Design review of a nanobody against a Mycobacteriaceae alpha/beta hydrolase

The starting design is a 122-residue nanobody that lays its CDR3 along a strand and against a helix of an alpha/beta hydrolase from Mycobacteriaceae. All structures and outcomes here come from computation, not experiment.

Target: MPRRTRSIGRTLTVDISGPPRGHAVVILEDPDADPEFVDSVRARLHIALLRTVVITPDRCPHPQEVLETLRRVGVSWSLLVADRGLGPLAWTMAATHRERFSGLVVADCPHPRVADAAGTIIDPHCPPVLANTTALVSENTDIAIGRASGRYVHGQFRLARLARHVDHRVVQLATEIVLHAHNHH

Starting design: QVQLQESGGGLVQPGGSLRLSCAASGFTVSNSDMSWVRQAPGEGREWVSSIYADGGSAYYDDSVKGRFTIARDNVKNTLYLLMDSLKSDDTAVYYCTTDILNRPRMTVTFVWGQGTQVTVSS

Numbering is sequential along each chain, with no antibody scheme. The binder's Met106, Val108, Phe110 and Trp112 form backbone hydrogen bonds along the target from Ser7 to Val14. At the helix, the binder's Asp33 and Asp99 form salt bridges with target Arg71 and Arg72, respectively, and its Tyr52 hydrogen-bonds to target Glu68. Each design below is made from, and compared with, the working design, meaning the best so far.

Design 1. The interface after T107L is plausibly far less stable. The binder's Thr107 rests against Thr11 and Thr13 of the target strand, and with leucine the binder cannot be placed reliably. Threonine branches at its beta carbon, which suits an extended backbone, so leucine may support the pairing less well.

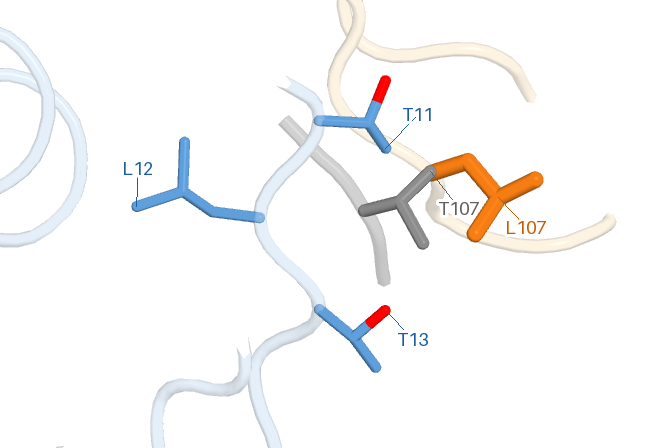
T107L beside target Thr11, Leu12 and Thr13, with the old side chain gray, the new one orange and target residues blue. These views use one predicted model apiece and draw its polar contacts as dashes; the text goes by what most predictions agree on, which may be fewer bonds.

Design 2. L101I with M106I is predicted to be strongly unfavorable. The binder's Leu101 lies against target Arg72, while Met106 pairs through its backbone with target Val14. The double mutant has no dependable placement, and neither mutation can be blamed separately.

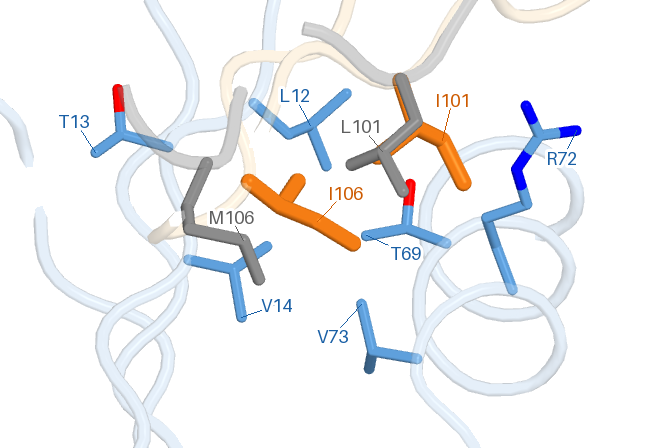
L101I and M106I near target Val14, Thr69, Arg72 and Val73.

Design 3. There is reason to expect that L101I with V108L makes binding much weaker. The binder's Val108 links strand and helix, its backbone bonding to target Leu12 and its side chain meeting Thr69. No clear binding arrangement remains. Leucine may fit that space poorly, but L101I could also be responsible.

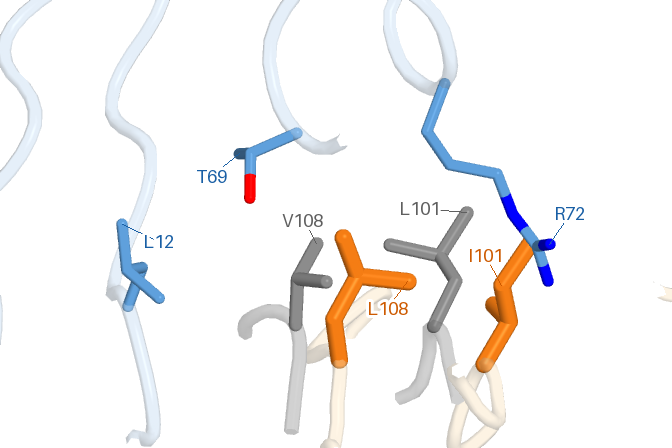
L101I and V108L with target Leu12, Thr69 and Arg72.

Design 4. As for T107Y with T109Y, the binder is modelled as binding far worse. Both binder threonines face target Thr11, with Thr109 making a hydrogen bond. The tyrosines' contacts cannot be established, though their rings may be too bulky for this strand surface.

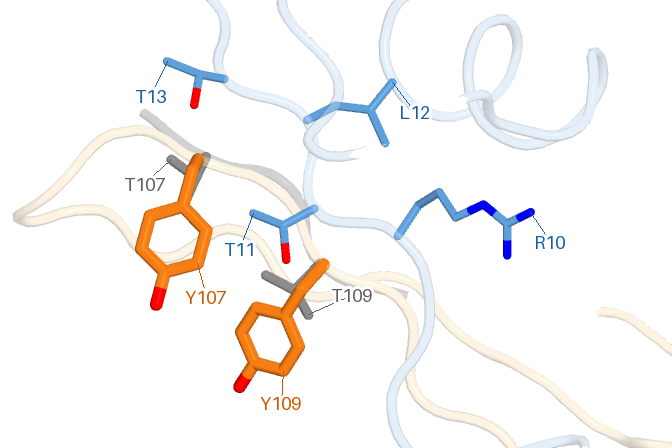
T107Y and T109Y along target Arg10, Thr11, Leu12 and Thr13.

Design 5. Predicted binding after R105N is sharply reduced. The binder's Arg105 only grazes target Thr13, yet the asparagine variant finds no convincing position on the target. The mutation removes a positive charge, but the contacts do not explain so large a loss.

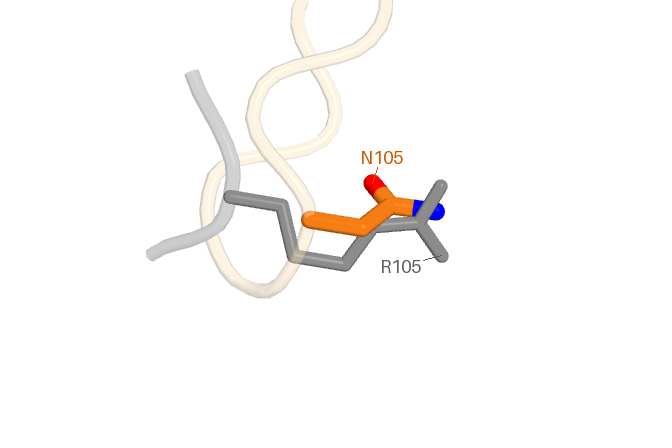
R105N in the binder, with no target residue near enough to show.

Design 6. The computed effect of V108I on binding is strongly unfavorable. Isoleucine keeps valine's branching and adds just one carbon where the binder meets target Thr69, but the complex becomes uncertain. This suggests that the position is sensitive to side-chain size.

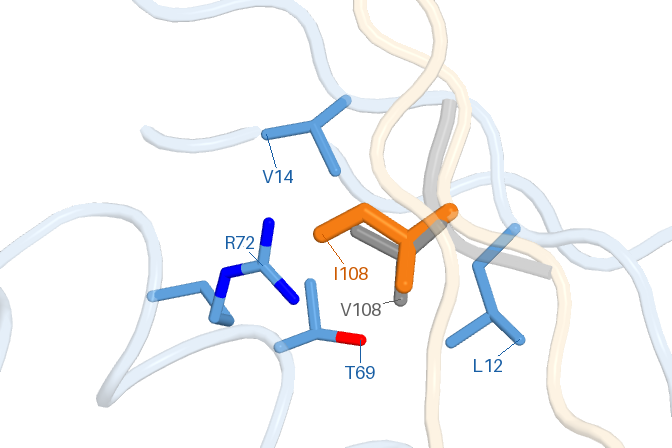
V108I among target Leu12, Val14, Thr69 and Arg72.

Design 7. The interface after V108D with F110V is plausibly much less stable. The binder's Phe110 lies across target Leu12, Glu65 and Glu68. Valine would cover less of that surface, while Asp108 would put a charge at a formerly nonpolar contact. Either could hurt, and no trustworthy complex emerges.

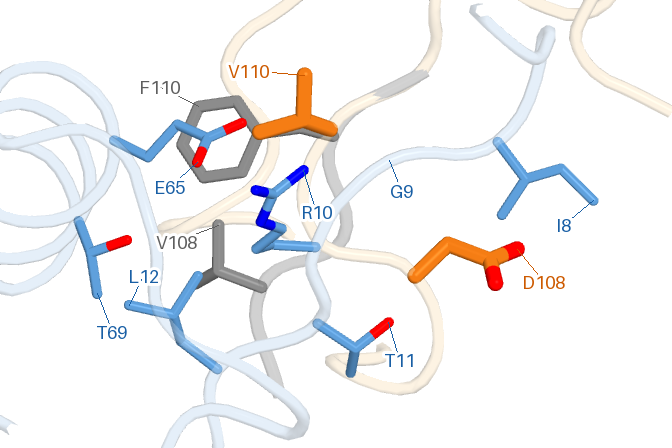
V108D and F110V near target Arg10, Leu12, Glu65 and Thr69.

Design 8. V111T is predicted to have essentially no effect. The binder's Val111 brushes target Ser7, and threonine makes no lasting contact. Elsewhere, binder Asp99 gains packing against target Glu68, while Tyr52 loses its hydrogen bond to it, and binder Leu101 and Trp112 lose packing against target Arg72 and Ser7. The starting design remains the working design.

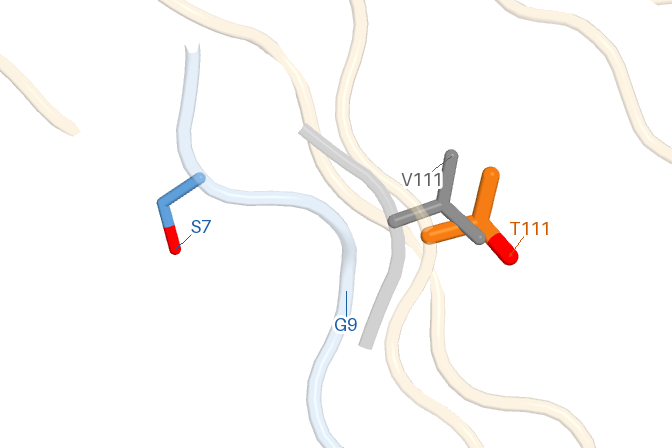
V111T beside target Ser7 and Gly9.

Design 9. There is reason to expect that V108I with T109N makes binding weaker. The binder's Ile108 keeps valine's contacts and also reaches target Arg72, while Asn109 preserves the hydrogen bond to target Thr11 and adds packing there. Binder Trp112 gains a hydrogen bond to target Glu65 but loses packing against Ser7, and Tyr52 loses its bond to target Glu68. New contacts need not mean a better fit.

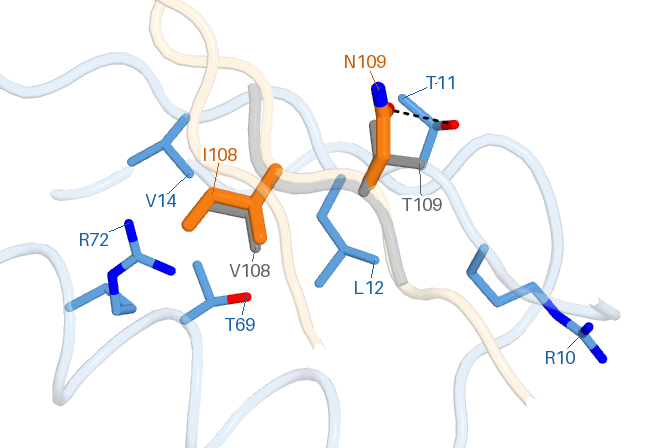
V108I and T109N with target Thr11, Leu12, Thr69 and Arg72.

Design 10. As for V108T, the binder is expected to bind far worse. Threonine nearly matches valine in shape but trades a methyl for a hydroxyl beside target Thr69, and the binder's position becomes unresolved. Together with V108I, this suggests a need for both valine's size and its nonpolar character.

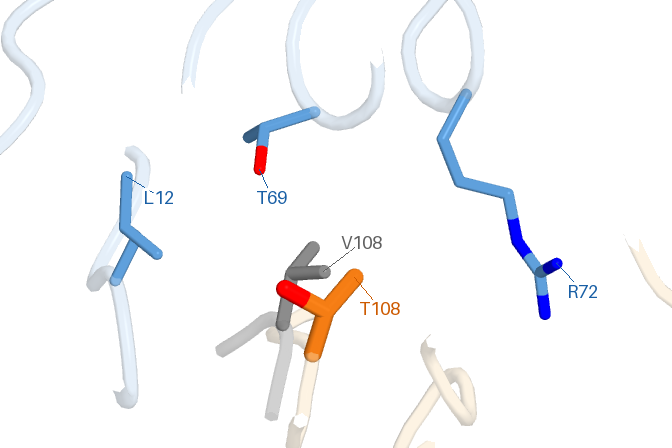
V108T facing target Leu12, Thr69 and Arg72.

Design 11. Predicted binding after A58T with I100Y is improved. Binder position 58 has no persistent target contact before or after, and Tyr100, like isoleucine, only skims target Arg72. Elsewhere, the binder's Asp33 and Asp99 now pack against target Glu68, and Asp99 gains a backbone hydrogen bond with Arg72. The contacts lost in design 8 are lost here too. The benefit may be an indirect adjustment against the helix, and neither mutation can take sole credit. Both enter the working design.

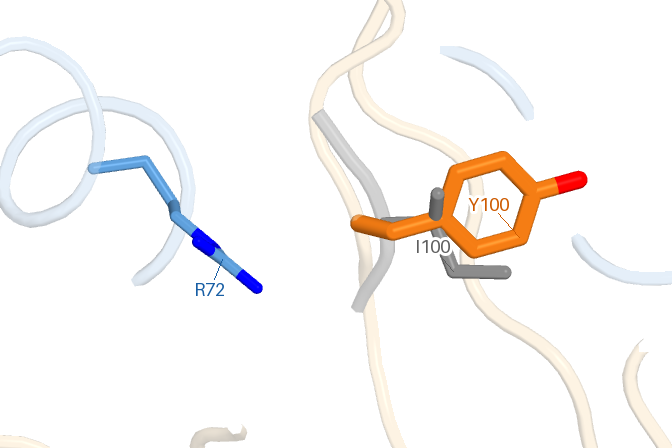
I100Y beside target Arg72.

Design 12. The computed effect of D54E on binding is unfavorable. In the working design, binder Asp54 forms a salt bridge with target Arg71, whereas glutamate holds no steady contact despite having the same charge. Its extra length probably misplaces the carboxylate. Binder Asp33 and Trp47 also lose packing, and new contacts from Arg45 and Trp112 apparently do not compensate.

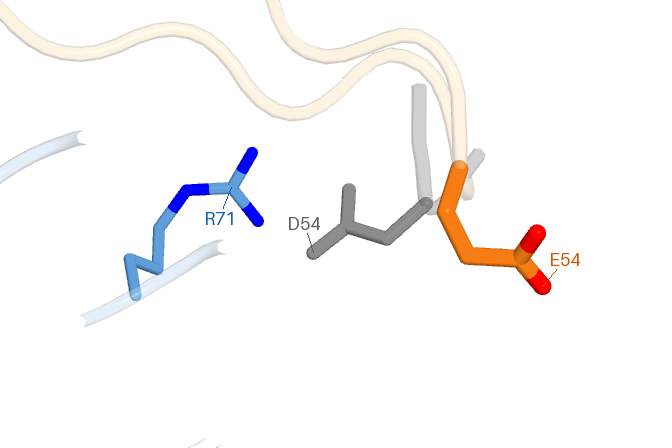
D54E beside target Arg71.

Design 13. The interface after M106V is plausibly far less stable. The binder's Met106 bonds backbone to backbone with target Val14. Valine could in principle do the same, yet the variant has no reliable placement. Beta branching may be unwelcome here, which would also fit the design containing M106I.

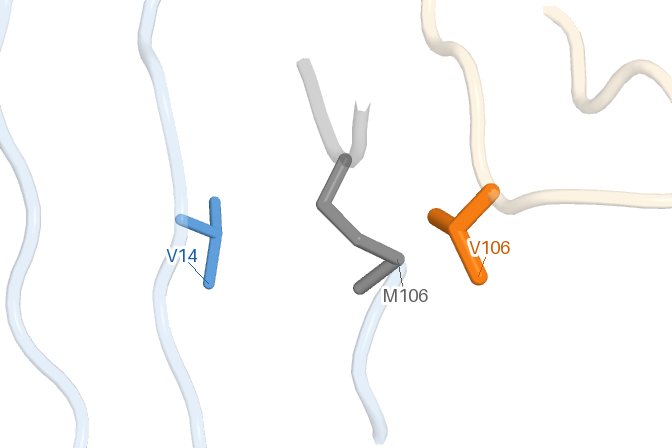
M106V next to target Val14.

Design 14. P104R is predicted to be favorable. Neither proline nor arginine at this binder position keeps in contact with the target, so contacts do not explain the gain. Removing proline's rigid ring might let CDR3 approach the target strand more easily. Arg104 joins Thr58 and Tyr100 in the working design.

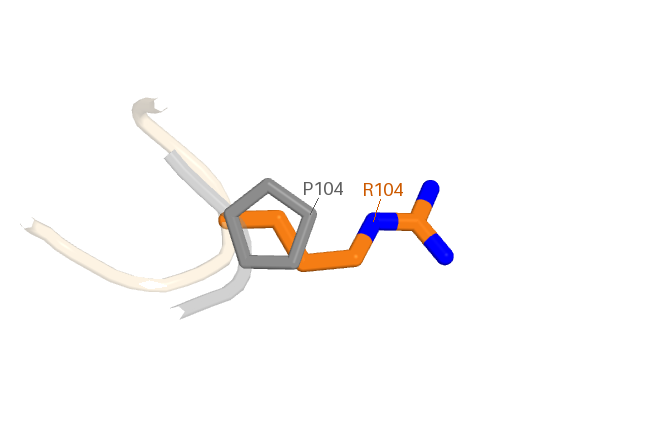
P104R in the binder, with no target residue near enough to show.

Design 15. There is reason to expect that Y52L with T109Q makes binding much weaker. The binder gives up an aromatic ring lying against target Arg71 and lengthens the side chain that hydrogen-bonds to target Thr11. Either change could disturb the fit, but the resulting complex is too uncertain to interpret.

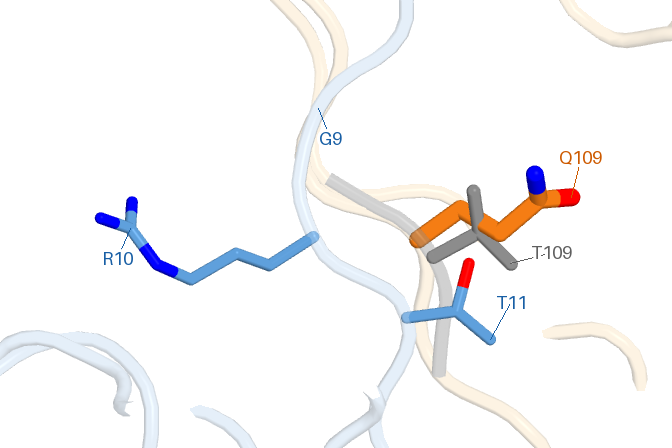
T109Q near target Gly9, Arg10 and Thr11.

Design 16. As for Y100I with V108I, the binder is modelled as binding far worse. Binder position 100 loses its light touch on target Arg72, which Ile108 again reaches. Binder Thr109 adds packing against target Thr11, but Asp33 and Asp99 lose theirs against target Glu68. Since V108I is unfavorable alone, this does not isolate the value of Tyr100.

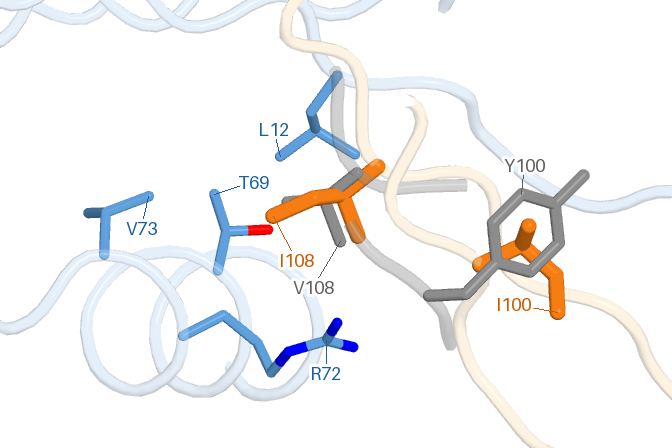
Y100I and V108I with target Leu12, Thr69, Arg72 and Val73.

Design 17. Predicted binding after D33Y with Y52Q is greatly reduced. Both original binder residues engage target Arg71, Asp33 through a salt bridge and Tyr52 through packing, and no credible complex forms without them. Removing Asp33 should ease repulsion from target Glu68, but the lost hold on Arg71 probably matters more.

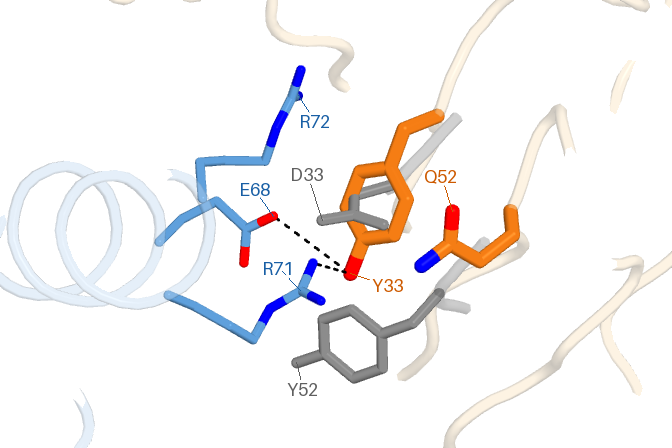
D33Y and Y52Q facing target Glu68, Arg71 and Arg72.

Design 18. The computed effect of L101Q on binding is strongly unfavorable. The binder's Leu101 now sits at the fringe of target Arg72 and Val73, and glutamine leaves the binding arrangement undefined. Such faint contacts hardly explain the loss, though a nonpolar residue here may help shape CDR3.

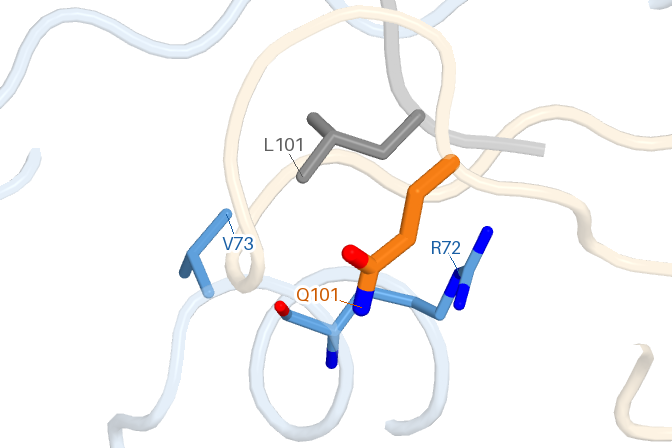
L101Q near target Arg72 and Val73.

The best overall is design 14, which carries A58T, I100Y and P104R. It is predicted to bind far better than the starting design, and its interface is modelled with confidence.

Final design: QVQLQESGGGLVQPGGSLRLSCAASGFTVSNSDMSWVRQAPGEGREWVSSIYADGGSTYYDDSVKGRFTIARDNVKNTLYLLMDSLKSDDTAVYYCTTDYLNRRRMTVTFVWGQGTQVTVSS

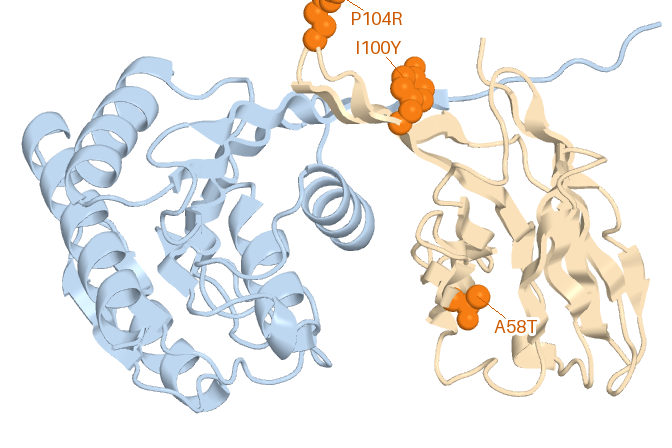
The final complex, with the target pale blue, the binder pale orange and the side chains from A58T, I100Y and P104R as orange spheres.

Against this target, the predictions favor a CDR3 that pairs with the strand through the backbones of binder residues 106, 108 and 110. They prefer methionine at 106, compact nonpolar valine at 108 and threonines at 107 and 109. Phenylalanine at 110 spans strand and helix, although it is never tested alone.

At the helix, they favor short acidic side chains: binder Asp33 and Asp54 for target Arg71, with aromatic Tyr52 alongside, and Asp99 for target Arg72. Of these, only Asp54 is tested individually. The binder's Trp47 adds packing against target His62, Gln64 and Glu65.

The predictions argue against larger or polar residues at 108, beta branching at 106, bulkier replacements for the strand threonines, a longer acid at 54, and changes to Leu101 or Arg105. The predicted gains come from positions with little or no direct contact, through Thr58 and Tyr100 together and Arg104 alone, with the residues that grip the strand and helix left in place.